# Reading an antibody interface with a Listeria VRR-NUC protein

Target, a VRR-NUC domain-containing protein from Listeria: MLEKDIESYLKGKVEKHGGVYLKFTSPGNSGVPDRLVILRRRTIYVELKKPGETLRPKQEYWAKKLRKLGHTVYVIDSKWQVDAFIKNEVLRK

Starting antibody Fv: VH: QVQLQESGPGLVKPSQTLSLTCSFSGFSIDSIGFNAGWIRQPSGKGLEWLAHIFDTDATLYNPSLKSRLTISKDTSKNQVSLKITSVTAADTAVYFCAHAPINGSYFAYWGQGTLVTVSS VL: DIQMTQSTSSLSASVGDRVTITCRASQSVDGELNWYQQKPGKAVKLLIYYASRLQSGVPSRFSGSGSGTDYTLTISSLQQEDFATYFCQQAALVPMTFGQGTKLEIK

Modelled complex:
């Protein structure tokens, strides 16, 4: 399964439910999560990975740093994790 | 090394709530990419995935159990728990907790399992 | 749900034999296929993940192959400690599902 297949699945689900899906970059700050999901009154960082790929040290650093500041960060490498994300963040009850 | 230990009641009466706990050692469940799940095996039968929880507190449940399941974690105790409500004899099984590494959808680490018998 | 079928429920073999265990999914699992070993009274052990990747600490006599719907686990030279039950499991679609198991018995 390719990363682009997981991204298409995630993006489609987010947009279907009225969210905004954006690519995220920060020049000079390698390893920031590469996507944002913007929902009503919430912004969620997402790091997309190919199945079986590990986080690089800089990616792990940024994910930990953002979480310590109170932000939600998902690492997604499967449709399984997309389903969990959608159920728990987008369809939140 | 990473070790998982299930703890359960052994015997539960029908209609009661079954509570299970998985204790982690050698690994913090507060880690990025942490996930854990519960799998059960009735005697002489196959494995059935029940529930899963992620480091973000996101959850997934097997729909065949009609929302009788609740999975949770307690990072201060380094534990993951499962509750099954309204148990019947069909819930008699060995219950395993299991953990997948970050970026994985495979259960690399399992507990030894704990037998729960539902009997009057 | 994706149904996982291990058509052989029991297999007899001798030490030194080459053993192949098969697993079929009811729809493509796109390589999201794992293999596990189970012995009575012991924790389940991961052998192969993502169809063909060998888990750390697992002997190299174990290998996995396949794609789409059809997958195999191979033990190139069976050892005494390999007599156990083997399960495949898919992670492509919730709920995760397991094959019924193949019990490998000493001949």
């Amino acid at each position: 399964m390719l990363e682009k297949d997981i991204e298409s699945y995630l993006k489609g689900k987010v947009e279907k439910h009225g969210g905004v899906y954006l690519k995220f970059t920060s020049p000079g700050n390698s390893g920031v999560p590469d996507r944002l999901v913007i929902l009503r009154r919430r912004t969620i960082y997402v790091e997309l990975k190919k199945p079986g790929e590990t986080l690089r040290p800089k990616q792990e650093y940024w994910a930990k740093k953002l979480r310590k500041l109170g932000h939600t960060v998902y690492v997604i490498d499967s449709k399984w994790q997309v389903d969990a994300f959608i159920k728990n963040e987008v369809l939140r009850k | 090394q990473v070790q998982l230990q299930e703890s359960g009641p052994g015997l539960v009466k029908p209609s009661q709530t079954l509570s299970l706990t998985c204790s982690f050692s050698g690994f913090s469940i507060d880690s990025i990419g942490f996930n854990a799940g519960w799998i059960r095996q009735p005697s002489g039968k196959g494995l059935e995935w029940l529930a899963h929880i992620f480091d973000t507190d996101a959850t997934l449940y097997n729909p065949s159990l009609k929302s009788r399941l609740t999975i949770s974690k307690d990072t201060s105790k380094n534990q993951v728990s499962l509750k099954i409500t309204s148990v019947t004899a069909a819930d008699t099984a060995v219950y395993f907790c299991a953990h997948a590494p970050i970026n994985g959808s495979y259960f690399a680490y399992w507990g030894q399992g704990t037998l729960v018998t539902v009997s009057s | 749900d994706i149904q996982m079928t291990q058509s052989t429920s029991s297999l007899s073999a001798s030490v030194g034999d080459r053993v192949t265990i098969t697993c079929r999914a009811s729809q493509s699992v796109d390589g999201e296929l794992n293999w596990y070993q189970q012995k009575p009274g012991k924790a389940v052990k991961l052998l192969i993940y993502y169809a063909s990747r060998l888990q750390s600490g697992v002997p190299s006599r174990f290998s996995g192959s396949g794609s789409g719907t059809d997958y195999t686990l191979t033990i190139s030279s069976l050892q005494q400690e390999d007599f156990a039950t083997y399960f495949c499991q898919q992670a492509a679609l919730v709920p995760m599902t397991f094959g019924q198991g193949t019990k490998l018995e000493i001949k």

The site combines hydrophobic target residues, such as Tyr74, Val75 and Trp80, with charged ones, such as Arg67, Asp77 and Lys79. It also takes in Met1 and the loop from Pro51 to Leu55.

Every structure and outcome here is a computed prediction, not a laboratory measurement. Each variant is compared with the parent, the best design so far. Antibody residues are marked heavy-chain or light-chain and numbered sequentially along each chain.

## The CDR-L3 loop

Problem: What is the predicted binding verdict on light-chain Ala92Glu?

Solution: Indifferent, with no real change, so the parent stays. Alanine only grazes target Lys79, while glutamate forms a salt bridge with it. The attraction may merely repay the cost of taking both charges partly out of water.

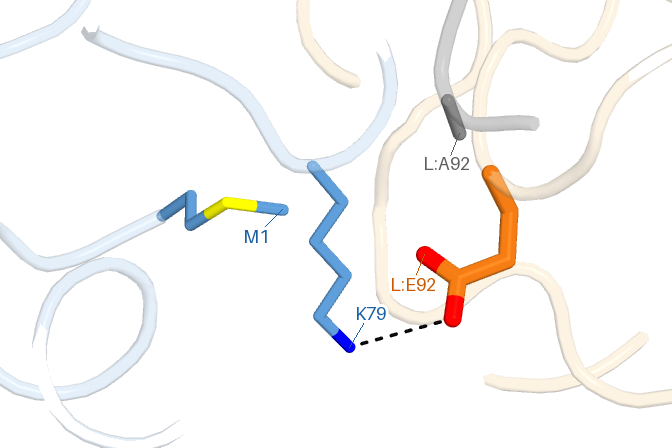
Light-chain Ala92Glu with target Met1 and Lys79, showing the old side chain in gray, the new in orange and target residues in blue. In every panel, a dashed line is a polar contact in that particular model; the discussion ignores those that don't recur across predictions.

Problem: What consequence does light-chain Val94Ser have for binding?

Solution: Predicted binding becomes stronger, and this variant becomes the parent. Both residues only brush target Trp80 and Asp83. Elsewhere, heavy-chain Ile102 gains contact with target Thr54, and heavy-chain Asn103 loses its packing against target Glu53. The local contacts do not explain the gain.

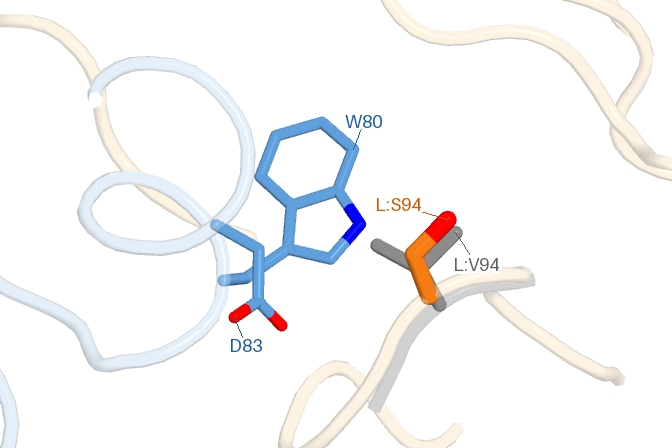
Light-chain Val94Ser with target Trp80 and Asp83.

Problem: Where does light-chain Met96Leu belong: stronger binder, weaker binder or no change?

Solution: No real change is predicted, so methionine stays. Both side chains rest against target Trp80, suggesting that either medium-sized hydrophobic residue serves.

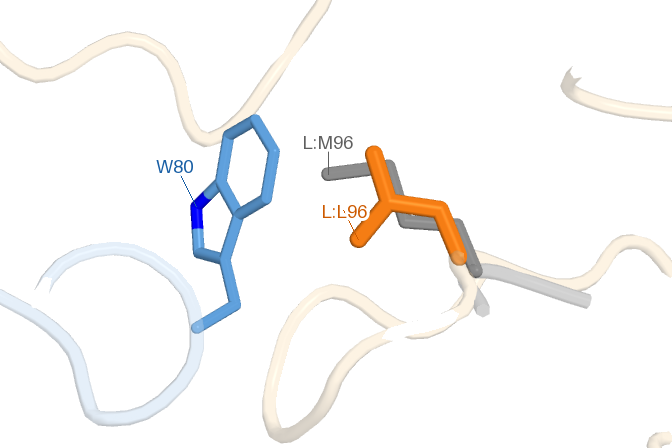
Light-chain Met96Leu with target Trp80.

## The CDR-H3 loop

Problem: After heavy-chain Ser105Lys, does the antibody attach better?

Solution: No, it is predicted to attach less well, and serine stays. Serine lightly touches target Asp77, Ser78 and Trp80. Lysine makes a salt bridge with Asp77, hydrogen-bonds to its backbone and lies against the other two. However, heavy-chain Ile32 and Ile102 lose target Leu55, and light-chain Glu32 loses target Met1. Making room for lysine may cost more than its bonds return.

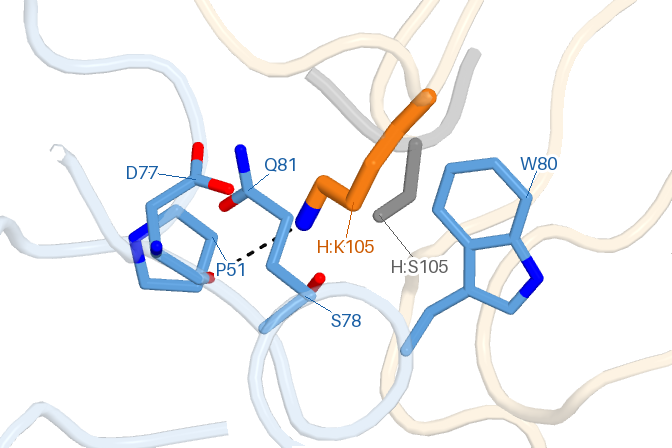
Heavy-chain Ser105Lys with target Pro51, Asp77, Ser78, Trp80 and Gln81.

Problem: Does heavy-chain Asn103Pro tighten or loosen the modelled complex?

Solution: It tightens the modelled complex and is carried forward. In the parent, asparagine hydrogen-bonds to the backbone of target Val75 and, through its own backbone, to target Gln81. Proline instead nestles against target Lys49, Glu53, Thr54, Val75 and Asp77. Heavy-chain Ile102 loses some packing, but light-chain Ala92 gains a backbone hydrogen bond with target Trp80. The rigid ring may hold the loop in a better-fitting shape.

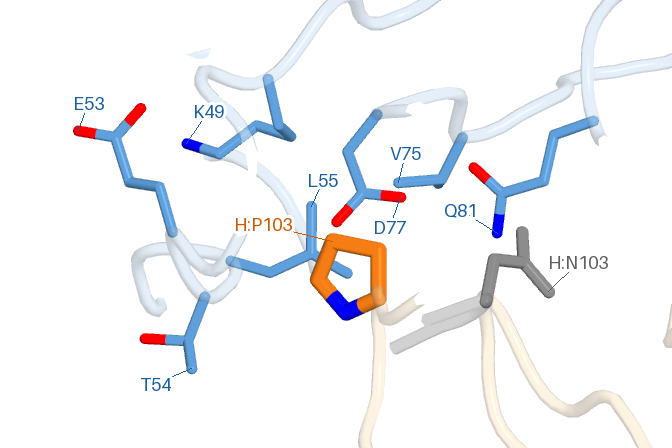
Heavy-chain Asn103Pro with target Lys49, Glu53, Thr54, Val75, Asp77 and Gln81.

## Across the heavy-chain face

Problem: Is heavy-chain Ala58Phe an upgrade?

Solution: No, it is a large predicted downgrade, and alanine stays. This CDR-H2 methyl group sits against target Tyr74 and Asn88. With phenylalanine, the antibody cannot be placed reliably on the target, perhaps because the ring has no room.

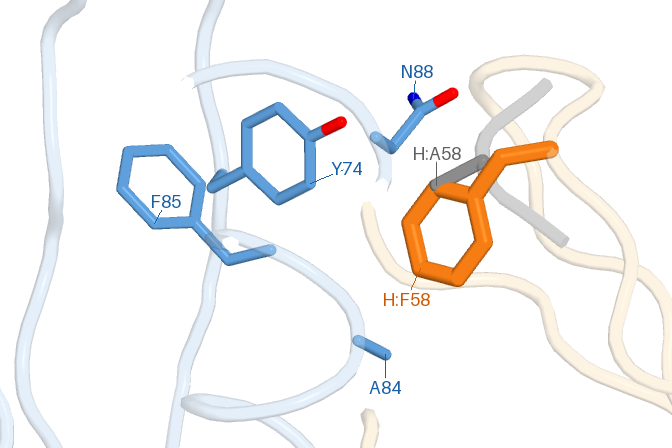
Heavy-chain Ala58Phe with target Tyr74, Ala84, Phe85 and Asn88.

Problem: What is the verdict on heavy-chain Gly33Asp?

Solution: Unfavorable, with much weaker predicted binding, so glycine stays. This CDR-H1 glycine skims target Val75. Aspartate finds no lasting contact, and light-chain Tyr50 loses its hydrogen bond to the backbone of target Gly52. The position may need glycine's small size or backbone freedom.

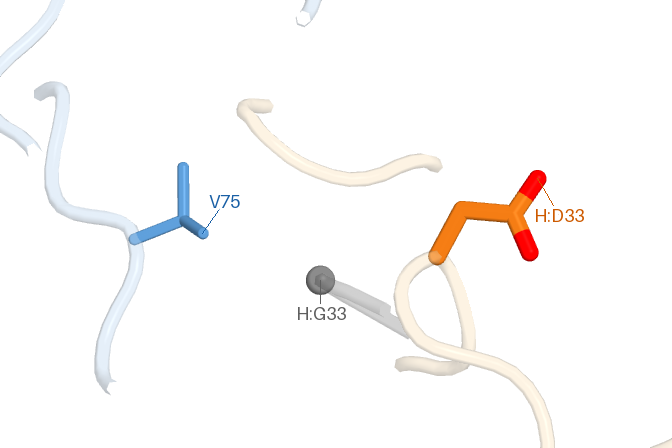
Heavy-chain Gly33Asp with target Val75.

Problem: What does heavy-chain Asn35Asp do to binding?

Solution: Predicted binding becomes much weaker, and the swap is dropped. Asparagine, in CDR-H1, just reaches target Trp80 and Gln81. Aspartate holds no consistent contact, and light-chain Leu93 loses target Lys79. Since the two side chains are similar in size, an unpaired charge is a plausible cause.

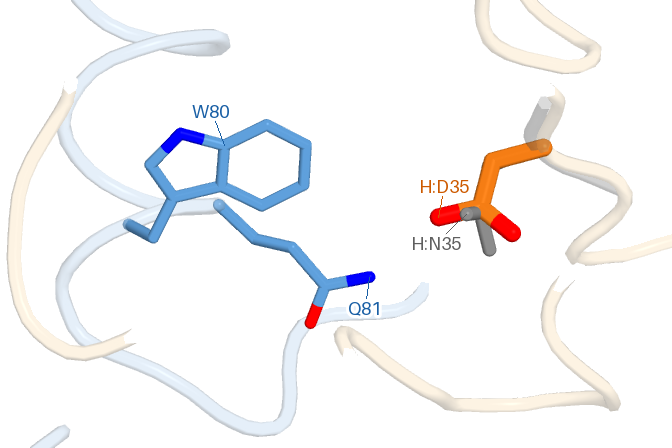
Heavy-chain Asn35Asp with target Trp80 and Gln81.

Problem: Which bin fits heavy-chain Pro103Tyr: stronger, weaker or unchanged?

Solution: Weaker, by prediction, so proline stays in CDR-H3. Tyrosine keeps target Val75 and makes a backbone hydrogen bond to target Gln81, but gives up proline's other contacts. The backbone bond between light-chain Ala92 and target Trp80 also disappears. Both tyrosine and asparagine trail proline, which suggests that loop shape matters here.

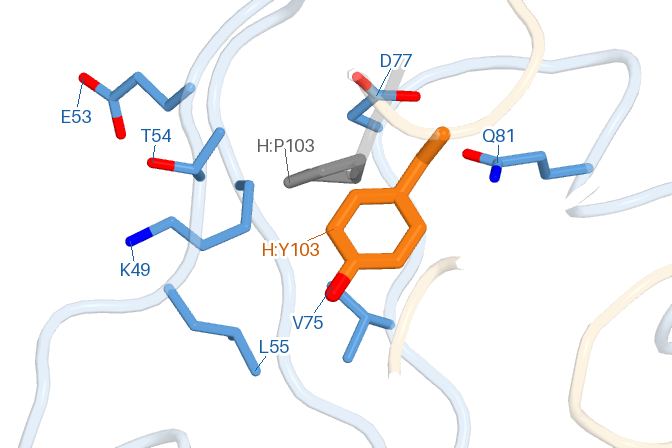
Heavy-chain Pro103Tyr with target Lys49, Glu53, Thr54, Val75, Asp77 and Gln81.

Problem: Does heavy-chain His52Trp help the antibody attach?

Solution: No, predicted attachment is far poorer, and histidine stays. Either CDR-H2 ring meets target Trp80, but the variant loses contacts elsewhere with target Met1, Lys49 and Gly52. The larger ring may push the antibody out of alignment.

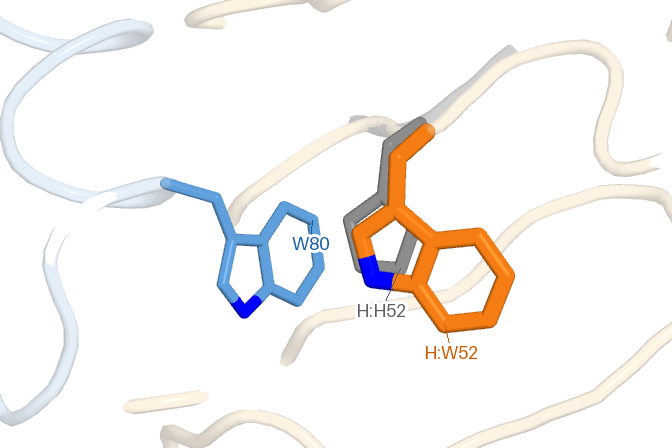
Heavy-chain His52Trp with target Trp80.

Problem: Does heavy-chain Asp55Phe tighten or loosen the modelled complex?

Solution: It greatly loosens the modelled complex, so the parent stands. Aspartate, in CDR-H2, forms a salt bridge with target Arg67, whereas the variant has no dependable bound arrangement. The lost charge, the added bulk or both could be responsible.

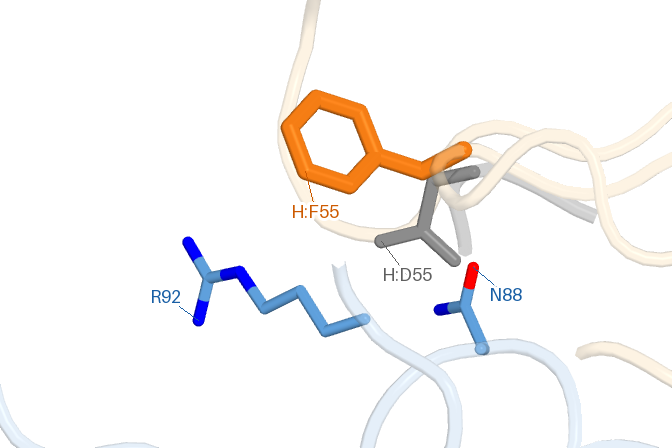
Heavy-chain Asp55Phe with target Asn88 and Arg92, the parent overlaid on the variant's pose.

## Loop contacts from both chains

Problem: Is light-chain Arg53Asn an upgrade?

Solution: No, the prediction is more of a sidegrade, and arginine stays. This CDR-L2 arginine grazes target Pro51, while asparagine has no stable partner. Elsewhere, a hydrogen bond to target Ser78 appears as contacts with target Gly52 and Lys79 vanish, and these changes may cancel.

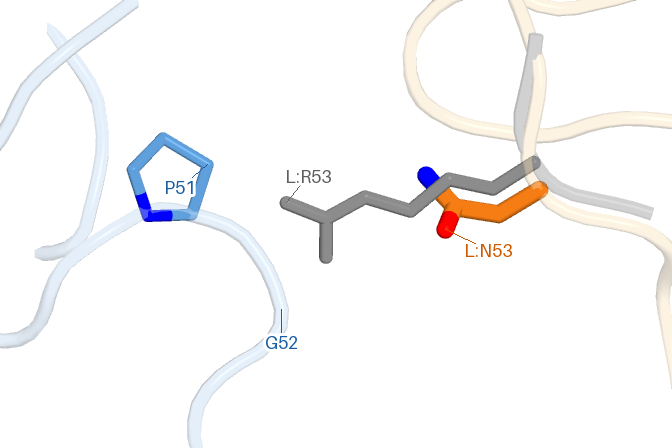
Light-chain Arg53Asn with target Pro51 and Gly52.

Problem: What is the verdict on heavy-chain Thr59Glu?

Solution: Unfavorable, with weaker predicted binding, so threonine stays. Its CDR-H2 backbone hydrogen-bonds to target Lys87 and Asn88, and its hydroxyl also bonds to Lys87. Glutamate keeps only the Asn88 bond and forms no salt bridge, despite the nearby positive charge.

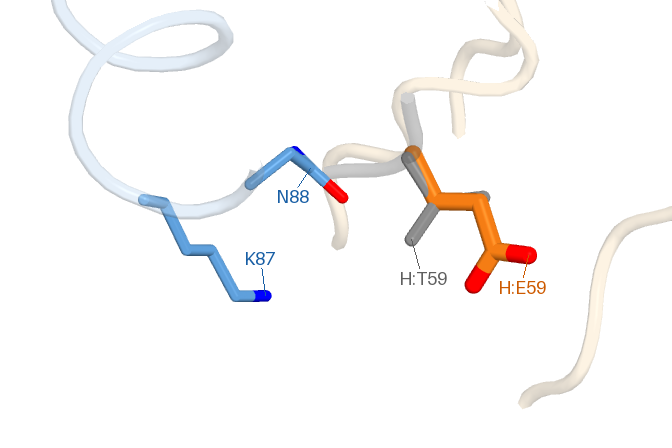
Heavy-chain Thr59Glu with target Lys87 and Asn88.

Problem: What consequence does light-chain Glu32Tyr have for binding?

Solution: Predicted binding becomes stronger, giving a new parent. Glutamate, in CDR-L1, leans on target Met1. Tyrosine keeps that contact, reaches target Pro51 and Ser78, and hydrogen-bonds to the backbone of target Asp77. Heavy-chain Ser105 also gains hydrogen bonds to Asp77 and Ser78. A neutral ring with a polar tip probably suits this partly acidic patch better than another negative charge.

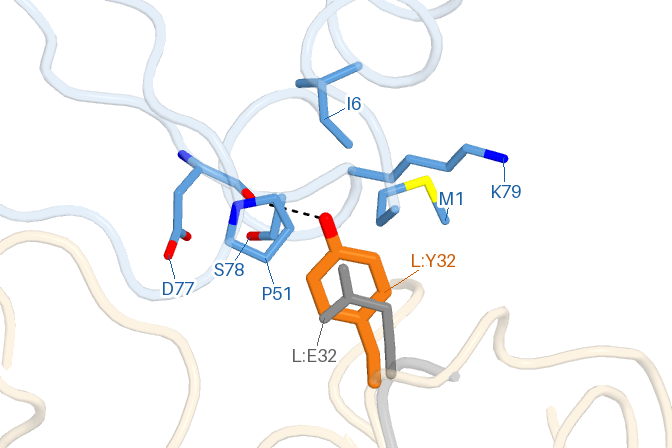
Light-chain Glu32Tyr with target Met1, Ile6, Pro51, Asp77, Ser78 and Lys79.

Problem: How does heavy-chain Ile102Glu sort: stronger, weaker or unchanged?

Solution: Far weaker, by prediction, so isoleucine stays. It touches target Thr54 and Leu55 only lightly, while glutamate settles against target Val75. Neighboring heavy-chain Pro103 loses target Lys49 and Glu53, and heavy-chain Ile32 loses Leu55. Isoleucine may therefore help position CDR-H3.

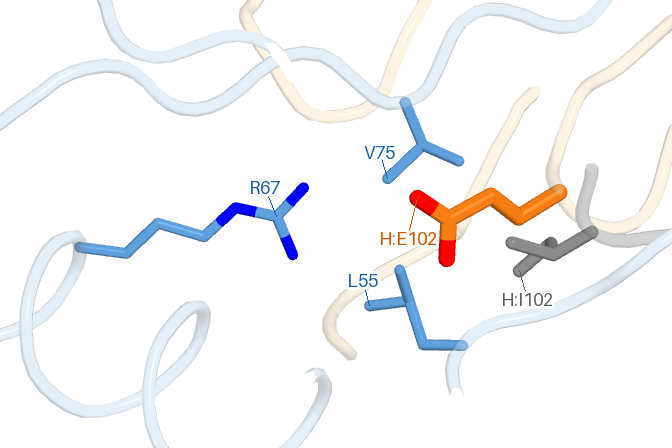
Heavy-chain Ile102Glu with target Leu55, Arg67 and Val75.

Problem: With light-chain Ala92Glu on the current parent, does the antibody attach better?

Solution: Yes, it is predicted to attach better, and the swap is kept. Glutamate retains alanine's backbone hydrogen bond with target Trp80 and adds a salt bridge with target Lys79. The same swap is neutral in the starting design, which lacks that backbone bond. A better-anchored loop may let the charge pair pay off, though no variant isolates this effect.

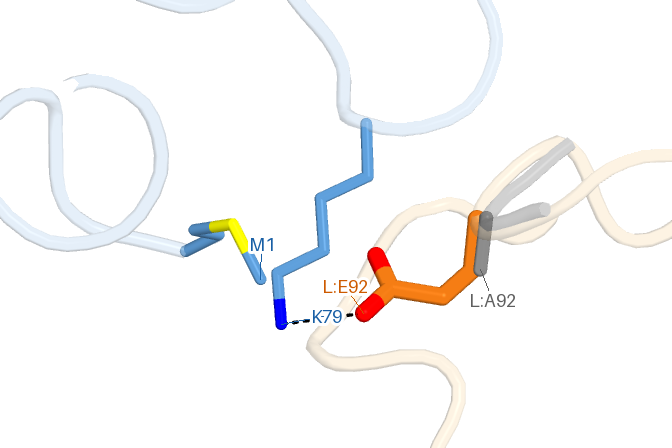
Light-chain Ala92Glu with target Met1 and Lys79.

## The whole interface

The best design combines heavy-chain Asn103Pro with light-chain Glu32Tyr/Ala92Glu/Val94Ser. It ranks far above the start in the predictions, and its interface is modelled with confidence.

Final sequence: VH: QVQLQESGPGLVKPSQTLSLTCSFSGFSIDSIGFNAGWIRQPSGKGLEWLAHIFDTDATLYNPSLKSRLTISKDTSKNQVSLKITSVTAADTAVYFCAHAPIPGSYFAYWGQGTLVTVSS VL: DIQMTQSTSSLSASVGDRVTITCRASQSVDGYLNWYQQKPGKAVKLLIYYASRLQSGVPSRFSGSGSGTDYTLTISSLQQEDFATYFCQQAELSPMTFGQGTKLEIK

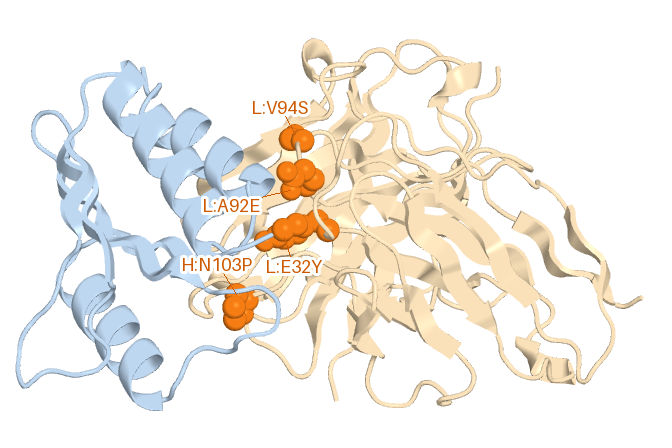
The final complex, with the target pale blue, the antibody pale orange and side chains that differ from the start as orange spheres.

The predictions favor surrounding target Trp80 with rings and hydrophobic side chains: heavy-chain His52, Phe54 and Leu60, plus methionine or leucine at light-chain 96. They favor proline at heavy-chain 103, hydrophobic isoleucine just before it, and tyrosine at light-chain 32. Acidic residues suit the target's positive charges at specific places, with heavy-chain Asp30 and Asp55 facing Arg67 and light-chain Glu92 facing Lys79. Small hydroxyl side chains are preferred at heavy-chain 59 and 105 and light-chain 94.

The predictions disfavor larger aromatic residues at heavy-chain 52, 55, 58 and 103, acidic residues at heavy-chain 33, 35, 59 and 102, and lysine at heavy-chain 105. Even a position with little direct contact can be sensitive, so weigh each new bond against what the rest of the interface loses.